Mutations in a minibinder against a Paenibacillus DUF4829 protein

The target is a DUF4829 domain-containing protein from Paenibacillus.

Target sequence: MRKSRILLIWMLALFLTACSSSDDASLPDVQERERKDAINTEQMRKENELLKEQVRNNQKEKDEKDAKEQEEVESLRETLNITFKLMAAMQSNNYTYLESVSSPNIEISQQNNIIISKLEQGDYEVPFLQDVSLNNLEYRGFNPLDSDRVILHMAIIWSDGNSALDLYYIRSEEGNWLFDGLLTNG

Starting binder sequence: DRMLVEVLFSIAEEDDDADARRQALFMLRRVIRDGDLTPEDRARYRAKLRRYLREHPDEEAPEDFD

Co-folded model of the target and the binder:
């Protein structure tokens, strides 16, 4: 104990003189600590890289979700706005507006005041909705089929019931939403 | 329904077409009254709508909003 204390006082000088043999036990301890320190440093580096990747992935997922929500909000705003104007145009026989917002799948009969929707399941004719109060239009849902097609589910509220209105919308190549179909009563 | 309410307020406040604004207000009134909203959101949107109508007395649709 005291002899090793005296040797500890001279430890620096013994490093210079008998550097390898008496320090073999301390050399394995030093190498093991250096190996443990290197492993811990590498583990911390790997954990840091994993955390950075998690943060980056979480931000990417958030950004993608936010963009999808914003696109959905914008498509709802635009199609609902067209719906309000389209309902008013049917009340006023505004054929110019009706034709301006309609896709090629819509035919407006000015002679009969009919909207003809050319849908996959066949042609569907709806007379202009002129005997309805626009204040009785109820929102029932919004179905984005894909980035370019949505269905707006509406209803007309009558005193003794309601009628379903499904409005189909398609986005043009220019990015504008066009009225693409009107179905009533389901 | 929160998204629908926010969209309807956007149309009512920003659209240059008076018919679109009027229809948005009517629908907004109904959704705030009957829609699937938390009580906190319903109260907040009702207060916002009352403030809007007070600031725009020319926007009509009064009988259902009591």
């Amino acid at each position: 104990m005291r002899k090793s204390r005296i040797l500890l006082i001279w430890m620096l000088a013994l490093f210079l003189t008998a550097c390898s043999s008496s320090d073999d036990a301390s050399l394995p301890d030093v190498q093991e600590r250096e190996r443990k320190d290197a492993i811990n440093t590498e583990q911390m580096r790997k954990e840091n890289e994993l955390l950075k990747e998690q943060v980056r992935n979480n931000q990417k997922e958030k950004d993608e979700k936010d963009a999808k929500e914003q696109e959905e909000v914008e498509s709802l705003r635009e199609t609902l706005n067209i719906t309000f104007k389209l309902m008013a145009a049917m009340q006023s026989n505004n054929y110019t507006y009706l034709e301006s917002v309609s896709s090629p799948n819509i035919e407006i009969s000015q002679q009969n005041n009919i909207i003809i929707s050319k849908l996959e399941q066949g042609d569907y004719e709806v007379p202009f909705l002129q005997d309805v109060s626009l204040n009785n239009l109820e929102y029932r849902g919004f179905n984005p089929l894909d980035s370019d097609r949505v269905i707006l589910h509406m209803a007309i509220i009558w005193s003794d019931g309601n009628s379903a209105l499904d409005l189909y919308y398609i986005r043009s190549e220019e990015g504008n939403w066009l009225f693409d179909g009107l179905l009533t009563n389901g | 329904d929160r998204m629908l309410v926010e969209v309807l307020f956007s149309i009512a406040e920003e659209d240059d077409d008076a018919d679109a604004r009027r229809q948005a207000l009517f629908m907004l009134r109904r959704v705030i009254r009957d829609g699937d909203l938390t009580p906190e959101d319903r109260a907040r949107y009702r207060a916002k709508l009352r403030r809007y109508l007070r600031e725009h007395p020319d926007e009509e649709a009064p009988e259902d909003f009591d």

All structures and changes in binding described here are computed predictions, and none has been measured.

1. How does Q23K alter the interaction between the starting binder, which serves as the template, and the target? Prediction: The interaction is expected to be greatly diminished. Binder Q23 hydrogen-bonds to the backbone of target F84 and rests against target F84 and L134. Lysine keeps the packing but loses the bond, while binder F26 gains contact with target L134. Placing a positive charge beside these nonpolar side chains is a plausible source of the penalty. The template is unchanged.

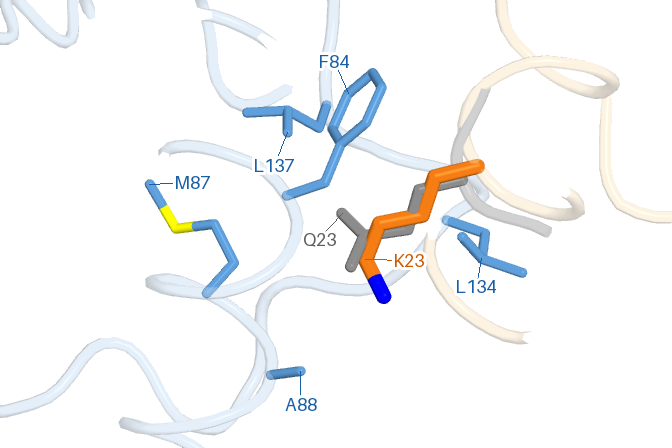
Q23K is shown with target F84, M87, A88, L134 and L137, with the old side chain gray, the new one orange and the target's residues blue. In every panel, a dashed line is a polar contact in that particular model; a bond that most other predictions lack is treated as absent in the text.

2. Can F26Y be made without losing binding? Prediction: Yes, binding should hold steady. Binder F26, on helix 2, lies against N135 in a target loop, and tyrosine does the same. The added hydroxyl finds no partner on the target and appears neither to help nor to interfere. The template keeps F26.

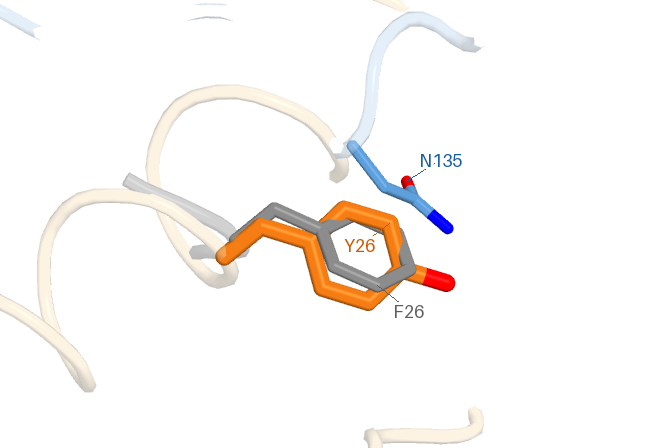
F26Y is shown beside target N135.

3. Would L4Y/S10W/D19I hurt the binder's grip on the target? Prediction: Yes, the modelled grip is much weaker. On binder helix 1, Y4 retains leucine's contact with target Y139 and adds target L80, while W10 replaces serine's hydrogen bond to target R77 with packing. On helix 2, position 19 only grazes target A88 before and after, and binder A20 loses contact with target K85. The larger rings may disturb how the helices sit, but no single mutation can be blamed. None is kept.

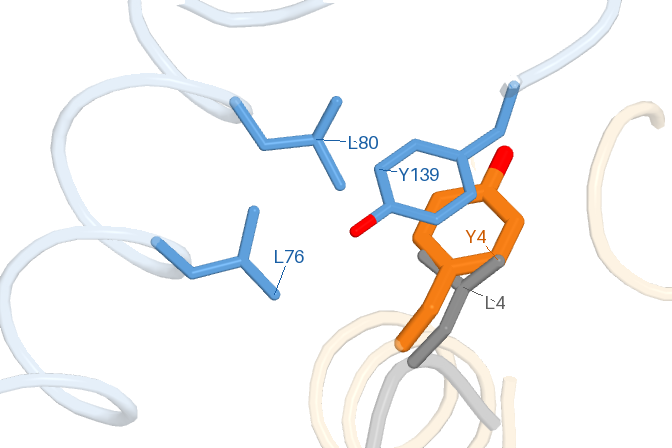
L4Y is shown with target L76, L80 and Y139.

4. Does D17N do anything to binding at all? Prediction: Yes, it is expected to strengthen it. This binder loop residue leans on target K85 as either aspartate or asparagine. The mutation removes a negative charge while preserving size and polarity. The contacts do not explain the gain, especially since an acid would ordinarily suit a neighboring lysine. The D17N design becomes the template.

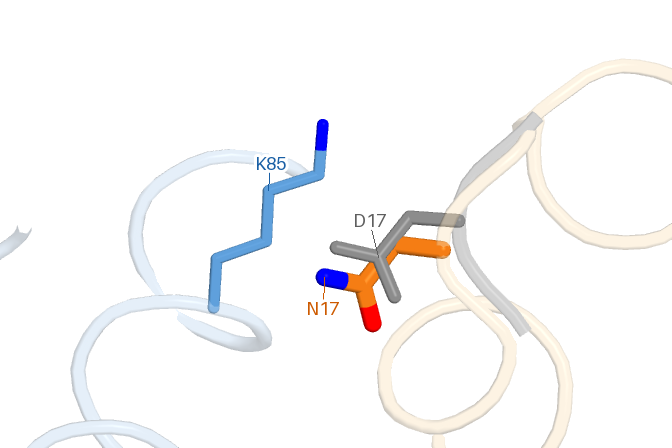
D17N is shown beside target K85.

5. Does F26Y, now alongside N17, render the binder less effective? Prediction: No, it should bind about equally well. Either ring at binder position 26 again rests on target N135. Neutralizing the binder's loop residue seems to give the hydroxyl no new role, and F26 stays in the template.

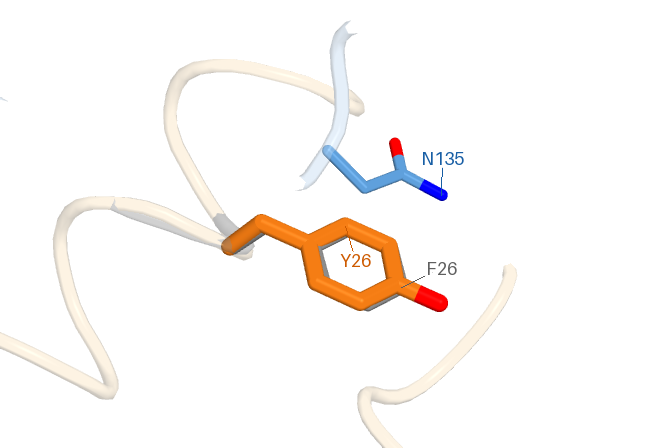
F26Y is drawn with target N135.

6. How does I11E alter the interaction with the target? Prediction: The computed interaction is sharply diminished. Binder I11, on helix 1, nestles against L80, N81 and F84 of a target helix. Glutamate still touches target N81 and forms a hydrogen bond to it, but gives up the leucine and phenylalanine. Binder M3 also loses contact with target E72. The new bond probably cannot repay the lost hydrophobic packing and the cost of drawing a charge out of water. The template keeps I11.

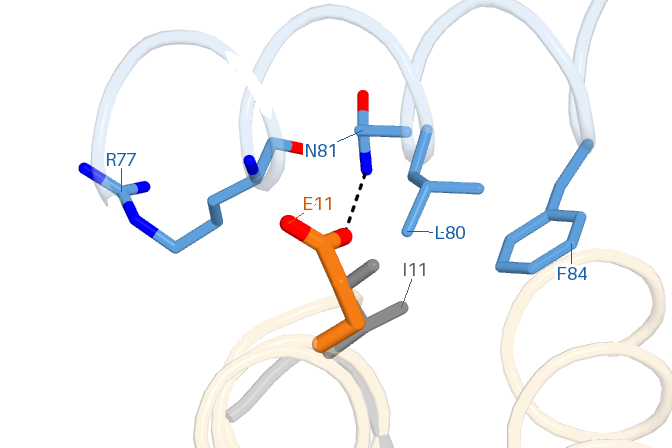
I11E is shown with target R77, L80, N81 and F84.

7. Can F26K be made without losing binding? Prediction: No, binding is expected to drop. Lysine gives up the phenylalanine's contact with target N135 and finds no lasting replacement, and binder Q23 loses its hydrogen bond to the target F84 backbone. A flexible, charged side chain may prefer solvent to this loop, leaving helix 2 less well supported. The mutation is set aside.

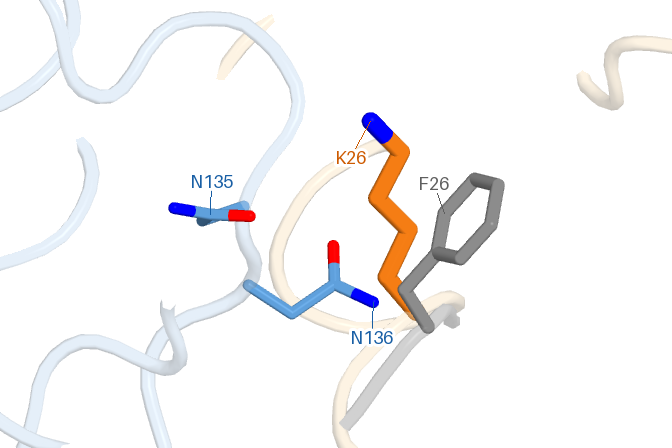
F26K is shown near target N135 and N136.

8. Would E60T hurt the binder's grip? Prediction: No, binding should stay about the same. Position 60 lies in a binder loop, and in this comparison neither glutamate nor threonine touches the target consistently. That probably explains why changing both charge and size matters so little. The template retains E60.

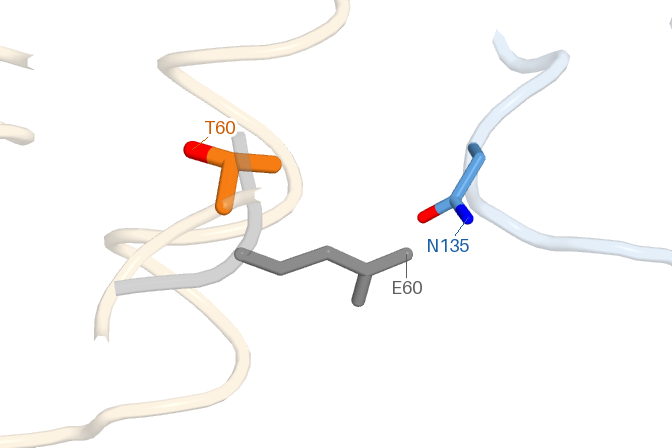
E60T is shown with target N135.

9. Does L8M/F26W/M27L do anything to binding? Prediction: Yes, it greatly weakens modelled binding. Binder M27, on helix 2, reaches target F84 and the target strand residues L137, E138, Y139 and M154. The shorter, branched leucine loses L137 and M154. On binder helix 1, L8 touches target L80 and F84, whereas M8 keeps only L80. Binder W26 preserves the contact with target N135. Thinner hydrophobic packing is a likely cause, though the mutations' shares cannot be separated. The template stands.

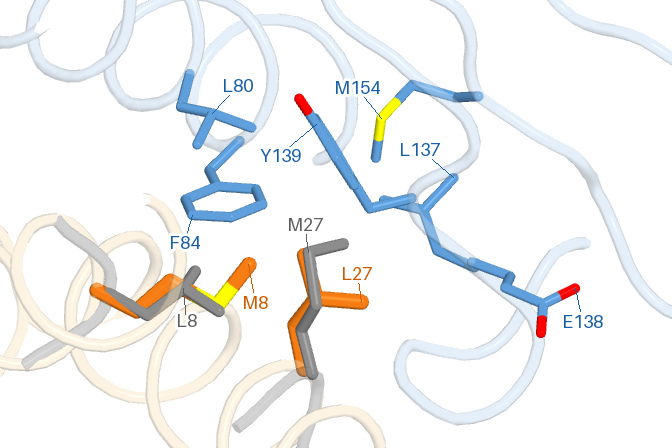
M27L and L8M are shown with target L80, F84, L137, E138, Y139 and M154.

10. Does L8G/R22L/F26N render the binder less effective? Prediction: Yes, it is expected to bind far less well. Glycine removes the side chain with which binder L8 meets target L80 and F84, and may also loosen helix 1. On helix 2, L22 exchanges arginine's hydrogen bond to target N135 for contact with target L134, while N26 hydrogen-bonds to N135 in place of packing. Binder M27 gains target L80 but loses L137 and E138, and binder Q23 loses its backbone bond to target F84. This suggests a broadly unsettled interface, with no one mutation isolated as the cause. None is carried forward.

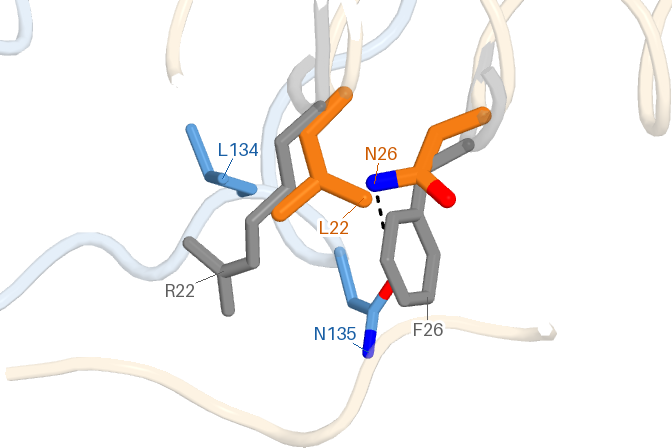
F26N and R22L are shown with target L134 and N135.

11. How does Q23S alter the interaction? Prediction: The computed interaction is essentially unaltered. Serine still touches target F84, but lacks glutamine's hydrogen bond to that backbone and its contact with target L134. Binder R30 also loses a bond to the target L137 backbone. The F84 hydrogen bond therefore looks dispensable, which suggests that the Q23K penalty comes from lysine's charge or length. The template keeps Q23.

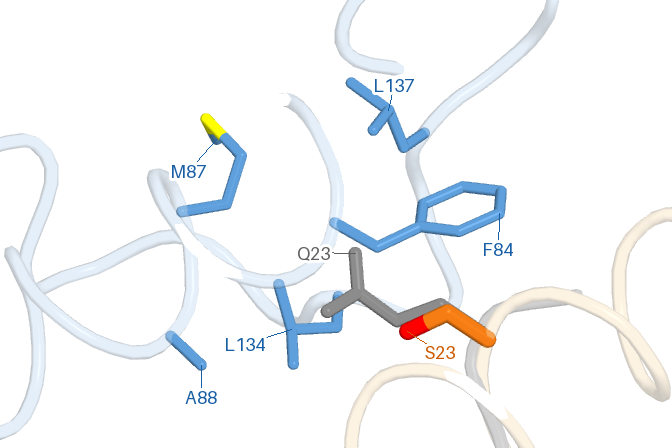
Q23S is shown with target F84, M87, A88, L134 and L137.

12. Can I11L be made without losing binding? Prediction: No, binding is expected to fall. Leucine retains isoleucine's contacts with target L80, N81 and F84 and even reaches target R77, so the contacts alone do not account for the loss. Isoleucine branches closer to the backbone, and that shape may fit this surface more snugly. I11 remains in the template.

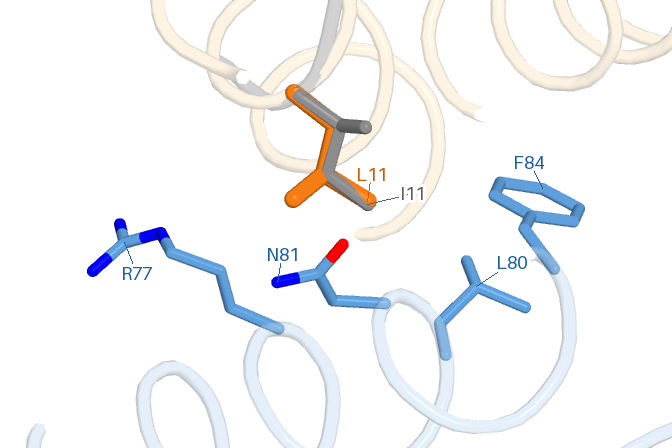
I11L is shown with target R77, L80, N81 and F84.

13. Would F26S hurt the binder's grip? Prediction: No, binding should hold steady. Small as it is, serine maintains the contact with target N135, although binder L8 slips away from target L80. A ring thus seems unnecessary at binder position 26. Phenylalanine, tyrosine and serine are all uncharged and all touch N135, whereas lysine shares neither trait. The template is unchanged.

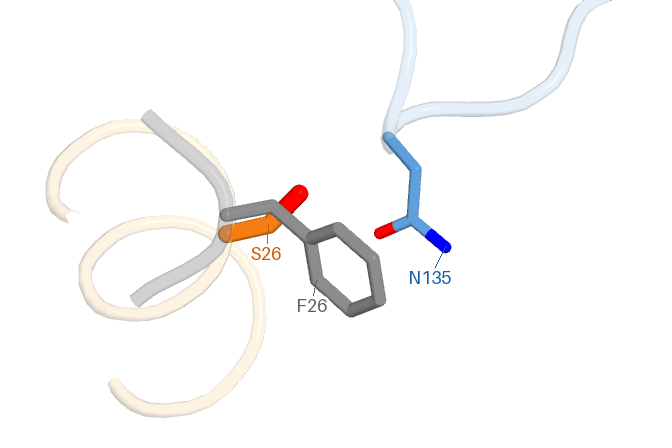
F26S is shown beside target N135.

14. Does M27G do anything to binding? Prediction: Yes, it severely weakens computed binding. Methionine spans target F84, L137, E138, Y139 and M154, and glycine holds none of them. Binder Q23 moves its hydrogen bond from the backbone of target F84 to that of L134, and binder R30 comes to rest on target E138. These adjustments apparently cannot compensate for a gap in the hydrophobic packing, and glycine may also destabilize helix 2. The template keeps M27.

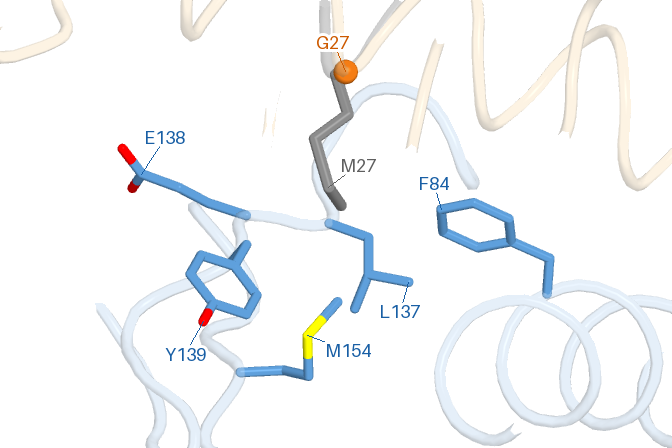
M27G is shown with target F84, L137, E138, Y139 and M154.

15. Does V7E render the binder less effective? Prediction: Yes, it is expected to bind much less well. Binder V7, on helix 1, sits against target L76 and R77. The mutant cannot be placed reliably on the target, so its contacts are unknown. Although glutamate can pair with arginine, one reasonable inference is that its charge is poorly tolerated against target L76. V7 is retained.

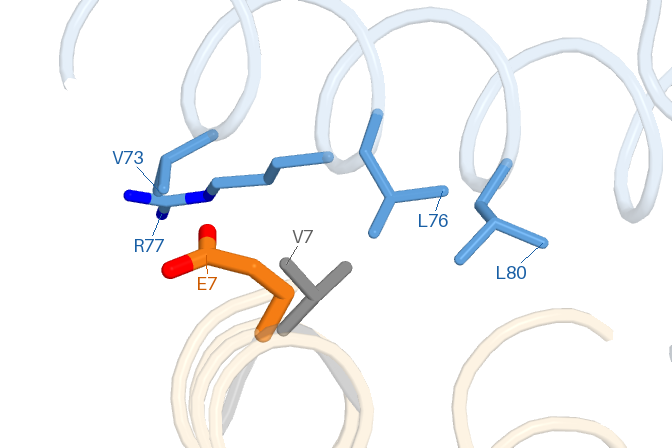
V7E is shown with target V73, L76, R77 and L80.

16. How does M3R alter the interaction? Prediction: The modelled interaction is enhanced. Near the start of binder helix 1, M3 touches target E72, V73 and L76. Arginine gives up L76, stays against V73 and forms a salt bridge with E72. It probably suits this spot because its long stem supplies packing while its charged tip complements the acid. M3R joins D17N in the template.

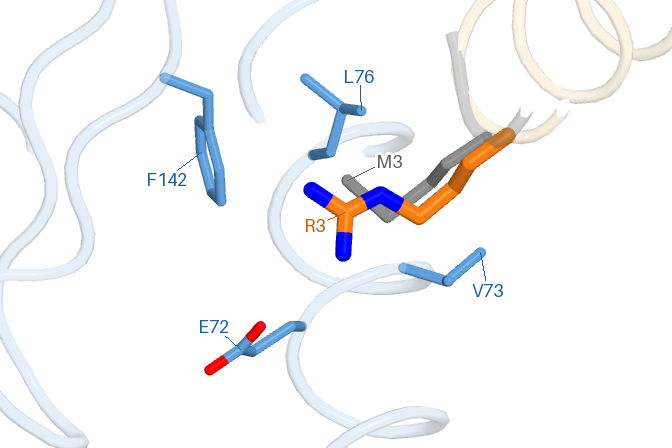
M3R is shown with target E72, V73, L76 and F142.

17. Can N17D/Q23Y/F26L be made without losing binding? Prediction: No, binding is expected to drop. Binder Y23 keeps contact with target F84 and L134 and adds M87 and A88, but loses glutamine's backbone hydrogen bond. Binder D17 still meets target K85 and binder L26 still meets target N135, while binder R22 loses its bond to N135. Reversing the favorable D17N may contribute, but this combination cannot show whether tyrosine alone helps or harms. The template stays as it is.

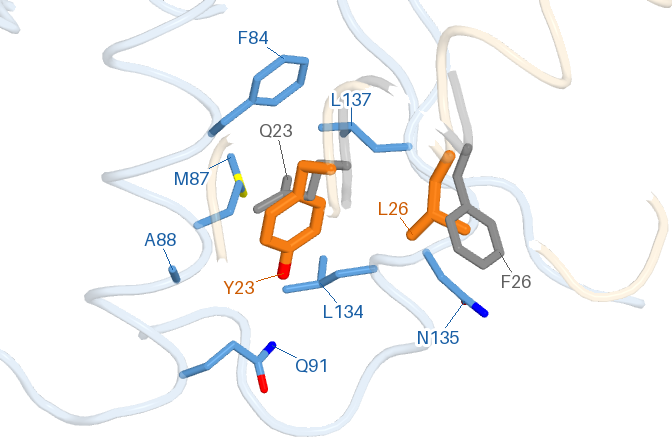
Q23Y and F26L are shown with target F84, M87, A88, Q91, L134, N135 and L137.

18. Does R22A/R30D/K48R do anything to binding? Prediction: Yes, it strengthens computed binding. On binder helix 2, A22 gives up arginine's hydrogen bond to target N135 and only brushes target L134. Binder D30 loses arginine's packing against target E138 and just grazes target L137. Position 48, on binder helix 3, has no persistent target contact either way. Meanwhile, binder Q23 shifts its hydrogen bond from the target F84 backbone to that of L134 and gains contact with target L137, and binder F26 reaches target L134. Removing the long arginines may let helix 2 settle against this stretch, but the credit belongs to the set. All three mutations enter the template.

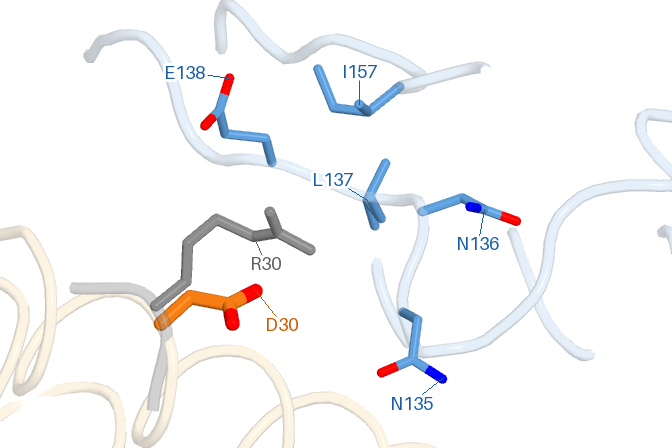
R30D is shown with target N135, N136, L137, E138 and I157.

The best design overall carries M3R/D17N/R22A/R30D/K48R. It is predicted to bind far better than the starting binder, and its interface is modelled with confidence.

Final binder sequence: DRRLVEVLFSIAEEDDNADARAQALFMLRDVIRDGDLTPEDRARYRARLRRYLREHPDEEAPEDFD

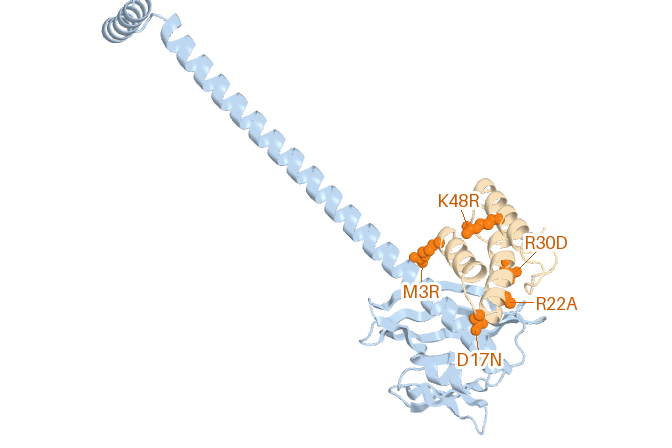
The whole final complex is shown with the target pale blue, the binder pale orange and the side chains that differ from the start as orange spheres.

The predictions favor a binder with a closely fitted hydrophobic center. On helix 1, V7 covers target L76 and R77, L8 and I11 cover target L80 and F84, and L4 meets target Y139. On helix 2, the long, nonpolar M27 reaches from target F84 to the neighboring strand. Single mutations support V7, I11 and M27, with isoleucine preferred even to leucine at position 11. The evidence for L4 and L8 comes only from contacts and combined mutations.

Around that center, the predictions favor arginine at binder position 3 to pair with target E72, and asparagine over aspartate at position 17. Binder D15, never varied, hydrogen-bonds to target N81 and forms a salt bridge with target K85. Near the target's L134 and N135 loop, uncharged side chains fare well: glutamine or serine at binder position 23, and phenylalanine, tyrosine or serine at 26. R22A/R30D/K48R is favored as a group. The predictions argue against glutamate at 7 or 11, lysine at 23 or 26, and removing the side chain at 27.